Side chains at the interface of a minibinder and an HPt domain

A surface that mixes hydrocarbon with charge poses a chemical problem: a binder must cover the nonpolar side chains while leaving the charged ones access to water or an opposite charge. The site considered here, on an HPt domain-containing protein from Reichenbachiella, is such a surface, with aromatic and aliphatic residues lying among carboxylates and lysines. All structures and binding effects described here are computed predictions, and none has been measured.

Target sequence: MINFNYLNEVFSGDAQLIDDVLDIYISEYPEFEARFANCMARREMEEISKMAHKWQFTAKVLGLVELKNDLIQLQDYANLTFHETDQLTTKVLGQVKEAFGQLLTHRTAS

Starting binder, 88 residues: DFFDFEEEADEDGGETEEGREELIIRFRLAFAAFAISRARDLLRTGSNFPRARRLLSTAARTLRLVPRRRRRLFLRRIANGHHHHHHQ

Folding the sequences together gives this model.
Amino acid sequence: MINFNYLNEVFSGDAQLIDDVLDIYISEYPEFEARFANCMARREMEEISKMAHKWQFTAKVLGLVELKNDLIQLQDYANLTFHETDQLTTKVLGQVKEAFGQLLTHRTAS
Amino acid sequence: DFFDFEEEADEDGGETEEGREELIIRFRLAFAAFAISRARDLLRTGSNFPRARRLLSTAARTLRLVPRRRRRLFLRRIANGHHHHHHQ
Repeated sequence: MINFNYLNEVFSGDAQLIDDVLDIYISEYPEFEARFANCMARREMEEISKMAHKWQFTAKVLGLVELKNDLIQLQDYANLTFHETDQLTTKVLGQVKEAFGQLLTHRTAS
Repeated sequence: DFFDFEEEADEDGGETEEGREELIIRFRLAFAAFAISRARDLLRTGSNFPRARRLLSTAARTLRLVPRRRRRLFLRRIANGHHHHHHQ
């Protein structure tokens, strides 16, 4: 669940800036989803790790603690079995998709 | 992504006013780093210049919320990280 009160604190209640930040995340999601799914299909785990690292910042800013922790764990994929990696990767994609839906709902309600 | 910008889990510092201000500054810098990294990617491919401009504009507006000393250090690290990827 996205923490919109935290966004207000981080961006000093600047509603226009917050809107622009959210629009950026919304516009970035389709490319992330497509690239993430493609990397999963090709077992490009180093690229998955780089994407997880980048989106860790996004999860932190949005206050999505579970997603942040899962993204950190995914970056350490060498310590996971193939099955654990597949499960975690699928979970992360679902969490990002859910967060994207929340961003869209919030933005269209604004 | 390759910026040596520490995003420390300093949740303990978030309990004091000074620690919370530092945490907020780090989050602002983290967003700016993300936006600039994405803008560089878009510019490298030679497409989507309006999106790259939007990313940079929003990063710049976010950096104005960061104290000037921290903003200057951040921008220097971004510039130096881009040039100093070699073993020199």

The binder's first helix lays Phe31 and Phe34 against target Tyr25, while its second sets Leu55 and Thr58 against target Ile24. Binder arginines pair with nearby carboxylates. Each variant is made from, and compared with, the best design so far, called the template.

Isoleucine in place of Leu23, in the first helix, leaves the ranking about the same. The leucine only grazes target Tyr6, and the isoleucine has no steady partner, so little appears to be at stake. The template keeps leucine.

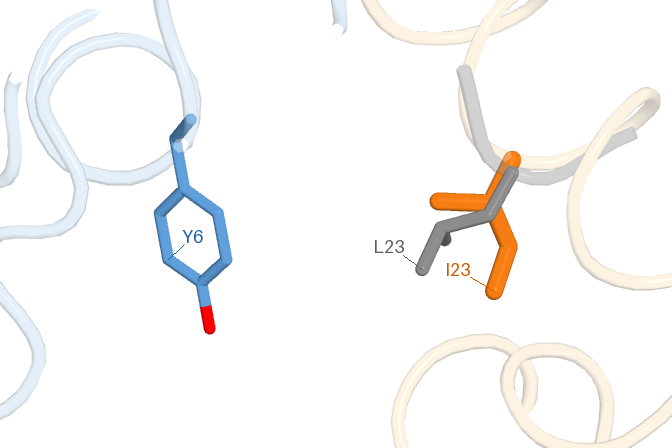
Isoleucine (orange) in place of Leu23 (gray), with target Tyr6 (blue). Each close-up shows one of several predicted models, with close polar atoms joined by dashes; some don't hold up in repeat predictions, and the text doesn't count them.

Lysine in place of both Ile24 and Arg61, aspartate in place of Leu55 and phenylalanine in place of Leu65 are together predicted to be tolerated, without gain. Binder Lys24 forms a salt bridge with target Glu9, but Lys61 lacks the arginine's bridge to target Asp20. Position 65 trades target Phe11 for Ser12 and Leu17. The binder also shifts, losing a hydrogen bond to target Ser12 and a bridge to target Glu31. Gains and losses may cancel, and the template stands.

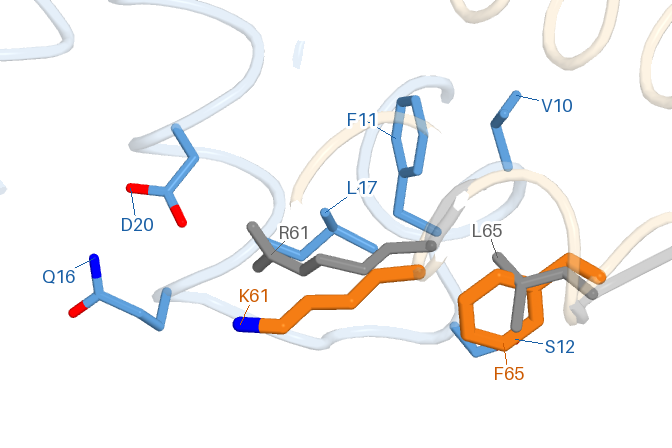
Phenylalanine in place of Leu65 and lysine in place of Arg61, near target Phe11, Ser12, Leu17 and Asp20.

With glutamine in place of Phe27, in the first helix, the design ranks better. Both side chains lie against target Tyr6, Val10 and Lys60, so the contacts alone do not explain the gain. Possibly a flexible amide suits this partly polar spot better than a rigid ring does. This variant becomes the template.

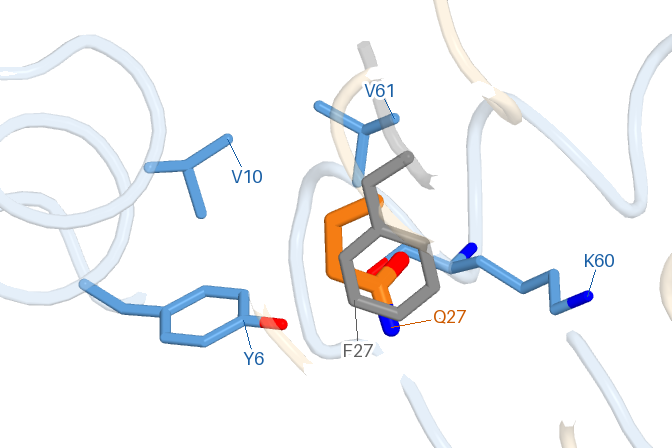
Glutamine in place of Phe27, with target Tyr6, Val10, Lys60 and Val61.

A variant with lysine in place of both Ile24 and His86, tryptophan in place of Gln27 and phenylalanine in place of Arg28 underperforms in silico. The tryptophan leaves the glutamine's partners for target Leu7 and Val61. The phenylalanine side chain cannot reproduce the arginine's hydrogen bonds to target Ser12 and the Val10 backbone, and binder Phe31 and Thr62 lose touch with target Phe11. Loop position 86 has no steady partner either way. Lost hydrogen bonds and added bulk are both plausible causes, and the variant is set aside.

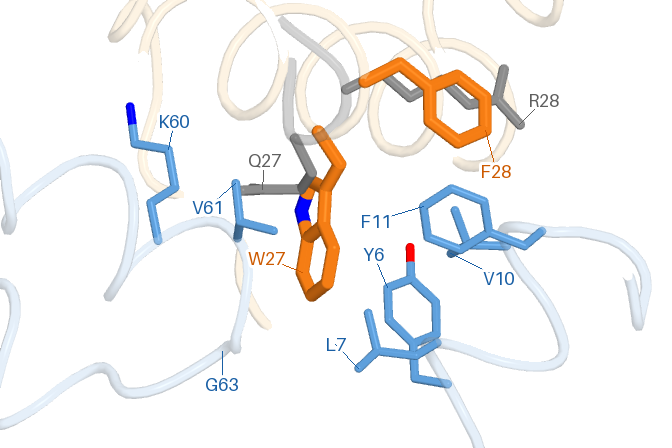
Tryptophan in place of Gln27 and phenylalanine in place of Arg28, near target Leu7, Val10, Phe11 and Val61.

Methionine in place of Phe34 ranks level with the template. From the first helix, the ring reaches target Tyr25, Glu28, Lys54 and Trp55, whereas methionine keeps only Tyr25. That nonpolar contact may suffice, or new contacts elsewhere may compensate. Phenylalanine stays.

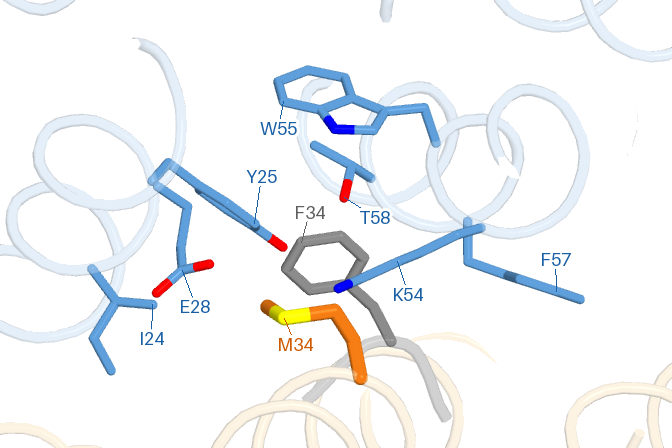
Methionine in place of Phe34, with target Tyr25, Glu28, Lys54 and Trp55.

Phenylalanine in place of Ile24, methionine in place of Gln27, asparagine in place of Ser37 and isoleucine in place of Arg54 together make little difference to the ranking. The new ring picks up target Tyr6 as position 27 lets it go. Likewise, the hydrogen bond to target Ser27 lost at position 54 is replaced by one from binder Arg51. The contacts seem mostly redistributed, and the template is unchanged.

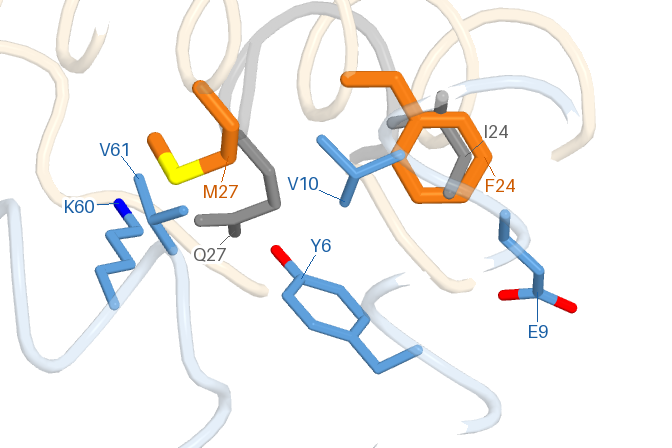
Methionine in place of Gln27 and phenylalanine in place of Ile24, near target Tyr6, Glu9, Val10 and Lys60.

On its own, glutamine in place of Arg54, in the second helix, is predicted to be tolerated. The hydrogen bond to target Ser27 gives way to a glancing contact with target Ile24, which suggests that this bond contributes little. With no gain, the arginine remains.

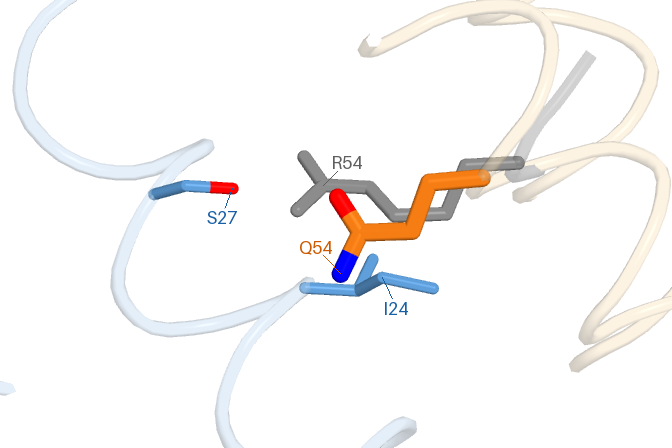
Glutamine in place of Arg54, beside target Ile24 and Ser27.

Arginine in place of Phe31, tryptophan in place of Arg38, leucine in place of Arg51 and isoleucine in place of Thr58 give a variant that ranks far worse. It cannot be placed reliably on the target, so only the old contacts offer an explanation. Binder Phe31 sits among target Phe11, Val21, Ile24 and Tyr25, where burying a charge would probably be costly. Binder Arg38 and Arg51 both pair with target Glu28 and Glu31, and neutral replacements cannot form these bridges. No single substitution can be blamed, and none is kept.

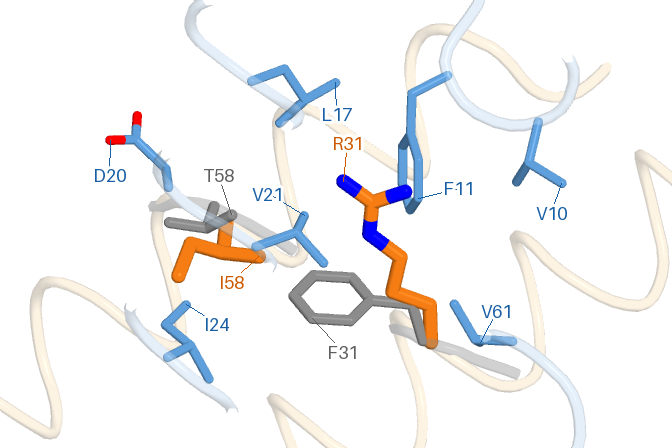
Arginine in place of Phe31 and isoleucine in place of Thr58, laid onto the template's pose near target Phe11, Asp20, Val21 and Ile24.

A variant with asparagine in place of Asp12, histidine in place of Arg26, alanine in place of Gln27 and tyrosine in place of Arg51 outperforms the template in silico. On the second helix, tyrosine gives up the arginine's salt bridges but rests against target Ser27 and Glu28, hydrogen bonding to Glu28 and to the target's Ile24 backbone. Alanine retains only target Val10, histidine brushes target Lys60, and loop position 12 makes no steady contact. A ring that can both pack and hydrogen bond is an attractive explanation, although its effect is not isolated. All four substitutions enter the template.

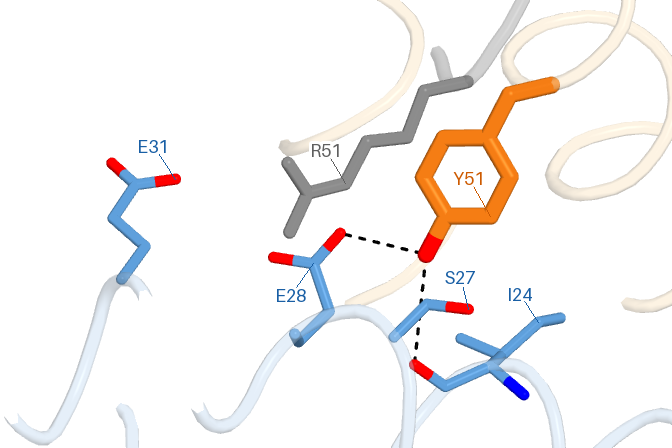
Tyrosine in place of Arg51, with target Ile24, Ser27, Glu28 and Glu31.

With serine in place of Leu23, tryptophan in place of Arg54, arginine in place of Leu55 and valine in place of Leu65, the ranking hardly moves. Serine hydrogen bonds to target Lys60, tryptophan covers target Asp20, Asp23 and Ile24, and arginine pairs with target Glu28. However, position 65 leaves target Phe11, and binder Arg28 and Tyr51 lose their respective bonds to target Ser12 and Ile24. These losses may offset the additions, and the template stays.

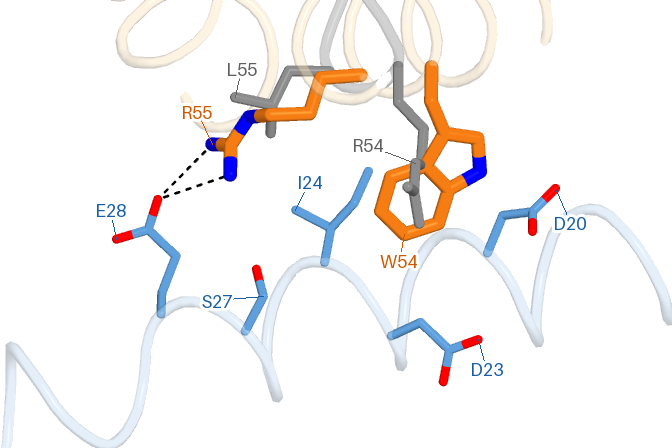
Tryptophan in place of Arg54 and arginine in place of Leu55, near target Asp20, Asp23, Ile24 and Glu28.

Isoleucine in place of Leu23, now made on the current template, again ranks about the same. Packing against target Tyr6 dwindles to a light touch, while binder Phe31 gains target Val61. The exact shape at position 23 seems unimportant, and leucine is retained.

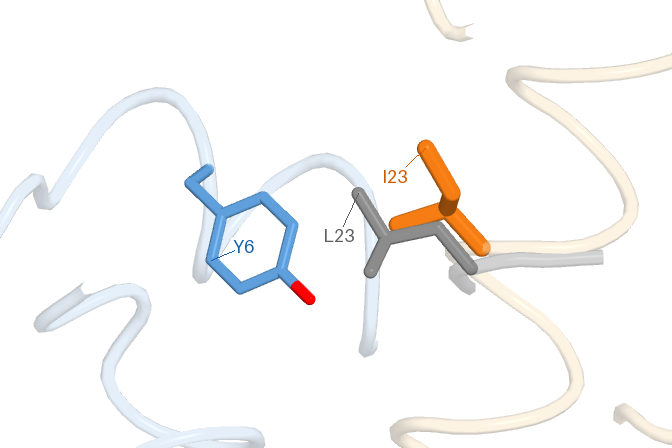
Isoleucine in place of Leu23, beside target Tyr6.

Glutamine in place of Phe2, in the binder's amino-terminal loop, is predicted to be neutral. The ring has no lasting target contact and the amide merely skims target Lys54, as befits a peripheral position. The substitution is not adopted.

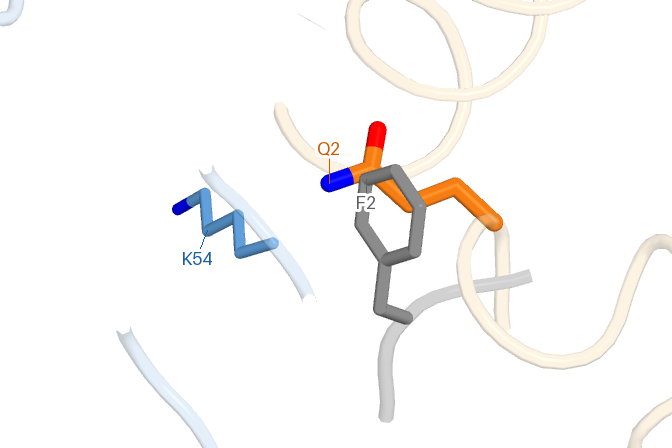
Glutamine in place of Phe2 near target Lys54, with the old binder laid onto the new pose.

Alanine in place of Asp4, lysine in place of Ala27, leucine in place of Ala30 and phenylalanine in place of Leu55 are together predicted to be damaging. Yet the larger side chains touch more of the target: lysine adds Tyr6, Val61 and a hydrogen bond to the Lys60 backbone, leucine adds Lys60, and phenylalanine adds Glu28. Meanwhile, binder Tyr51 loses its hydrogen bonds and its packing against target Ser27. The new ring, one helical turn away, may displace it, though the cause is not isolated. The template is kept.

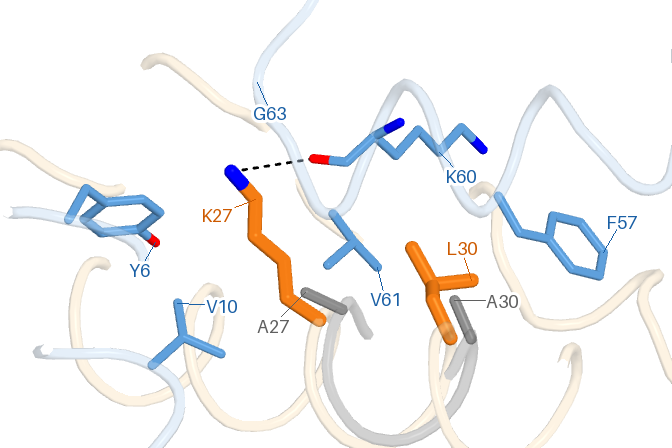
Lysine in place of Ala27 and leucine in place of Ala30, near target Tyr6, Val10, Phe57, Lys60 and Val61.

Isoleucine in place of Leu23, valine in place of Ala30, aspartate in place of Phe49 and glutamine in place of Arg72 perform on a par with the template in silico. Valine keeps the alanine's contact with target Phe57 and adds Val61, suggesting room for modest growth. Binder positions 49 and 72, in the second and third helices, have no steady partners before or after. Nothing is carried forward.

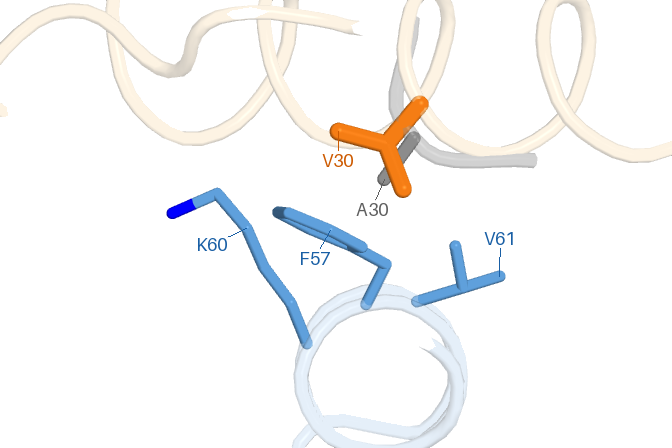
Valine in place of Ala30, with target Phe57, Lys60 and Val61.

With serine in place of Arg28, tryptophan in place of Arg38, tyrosine in place of Thr58 and glutamine in place of Leu65, the design ranks far worse. No trustworthy bound arrangement emerges. In the template, Arg28 hydrogen bonds to target Val10 and Ser12, Arg38 bridges to target Glu28 and Glu31, Thr58 meets target Asp20 and Ile24, and Leu65 covers target Phe11. Disturbing all these together probably removes too much support from both helices, and the variant is dropped.

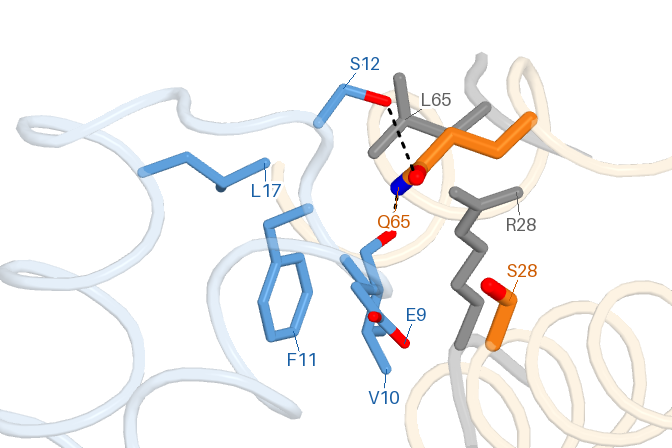
Glutamine in place of Leu65 and serine in place of Arg28, with target Val10, Phe11, Ser12 and Leu17.

Glutamate in place of Phe2 ranks no differently from the template. Neither side chain holds steadily to the target. Other binder residues gain contacts, including a salt bridge from Glu11 to target Lys60, but these bring no evident benefit, and phenylalanine remains.

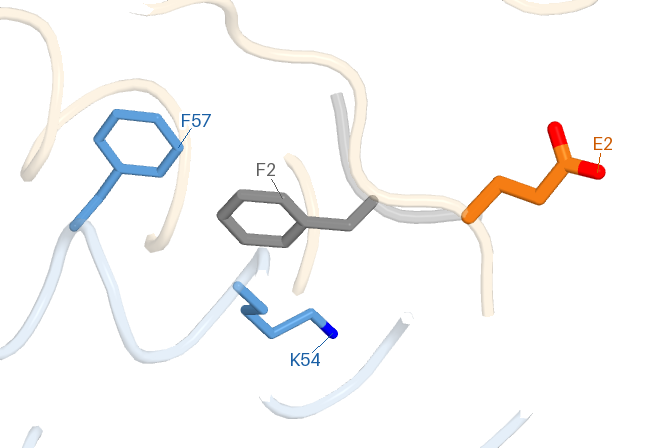
Glutamate in place of Phe2, with target Lys54 and Phe57.

The best design overall therefore carries asparagine in place of Asp12, histidine in place of Arg26, alanine in place of Phe27 and tyrosine in place of Arg51. It ranks better than the starting binder, and its interface is predicted with confidence.

Final sequence: DFFDFEEEADENGGETEEGREELIIHARLAFAAFAISRARDLLRTGSNFPYARRLLSTAARTLRLVPRRRRRLFLRRIANGHHHHHHQ

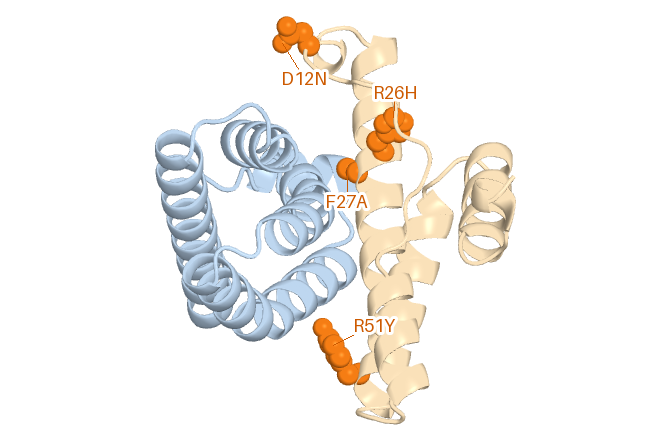
The final complex, with the target pale blue, the binder pale orange and the side chains that differ from the start as orange spheres.

For this target, the predictions favor a largely nonpolar center carried on two helices. Binder Phe31 meets target Val21, Ile24 and Tyr25, and phenylalanine or methionine at position 34 also covers Tyr25. Binder Leu55 and Thr58 rest on target Ile24, and binder Thr62 and Leu65 on target Phe11. Around this center, the favored design uses Arg28 to hydrogen bond with target Val10 and Ser12, Arg38 to pair with target Glu28 and Glu31, and Tyr51 to pack and hydrogen bond at target Glu28. Alanine or valine suits position 30, against target Phe57. At position 27, glutamine is preferred to phenylalanine, the only gain traced to a single substitution, and alanine serves in the best design.

The predictions disfavor combinations that put a charge at binder position 31, remove Arg28 or Arg38, enlarge Thr58, or add bulk at positions 27, 30 and 55 together, although each warning rests on grouped substitutions. They are largely indifferent to the changes tried at positions 2, 23 and 54. Overall, they favor preserving the nonpolar center and its surrounding polar partners over simply adding contacts.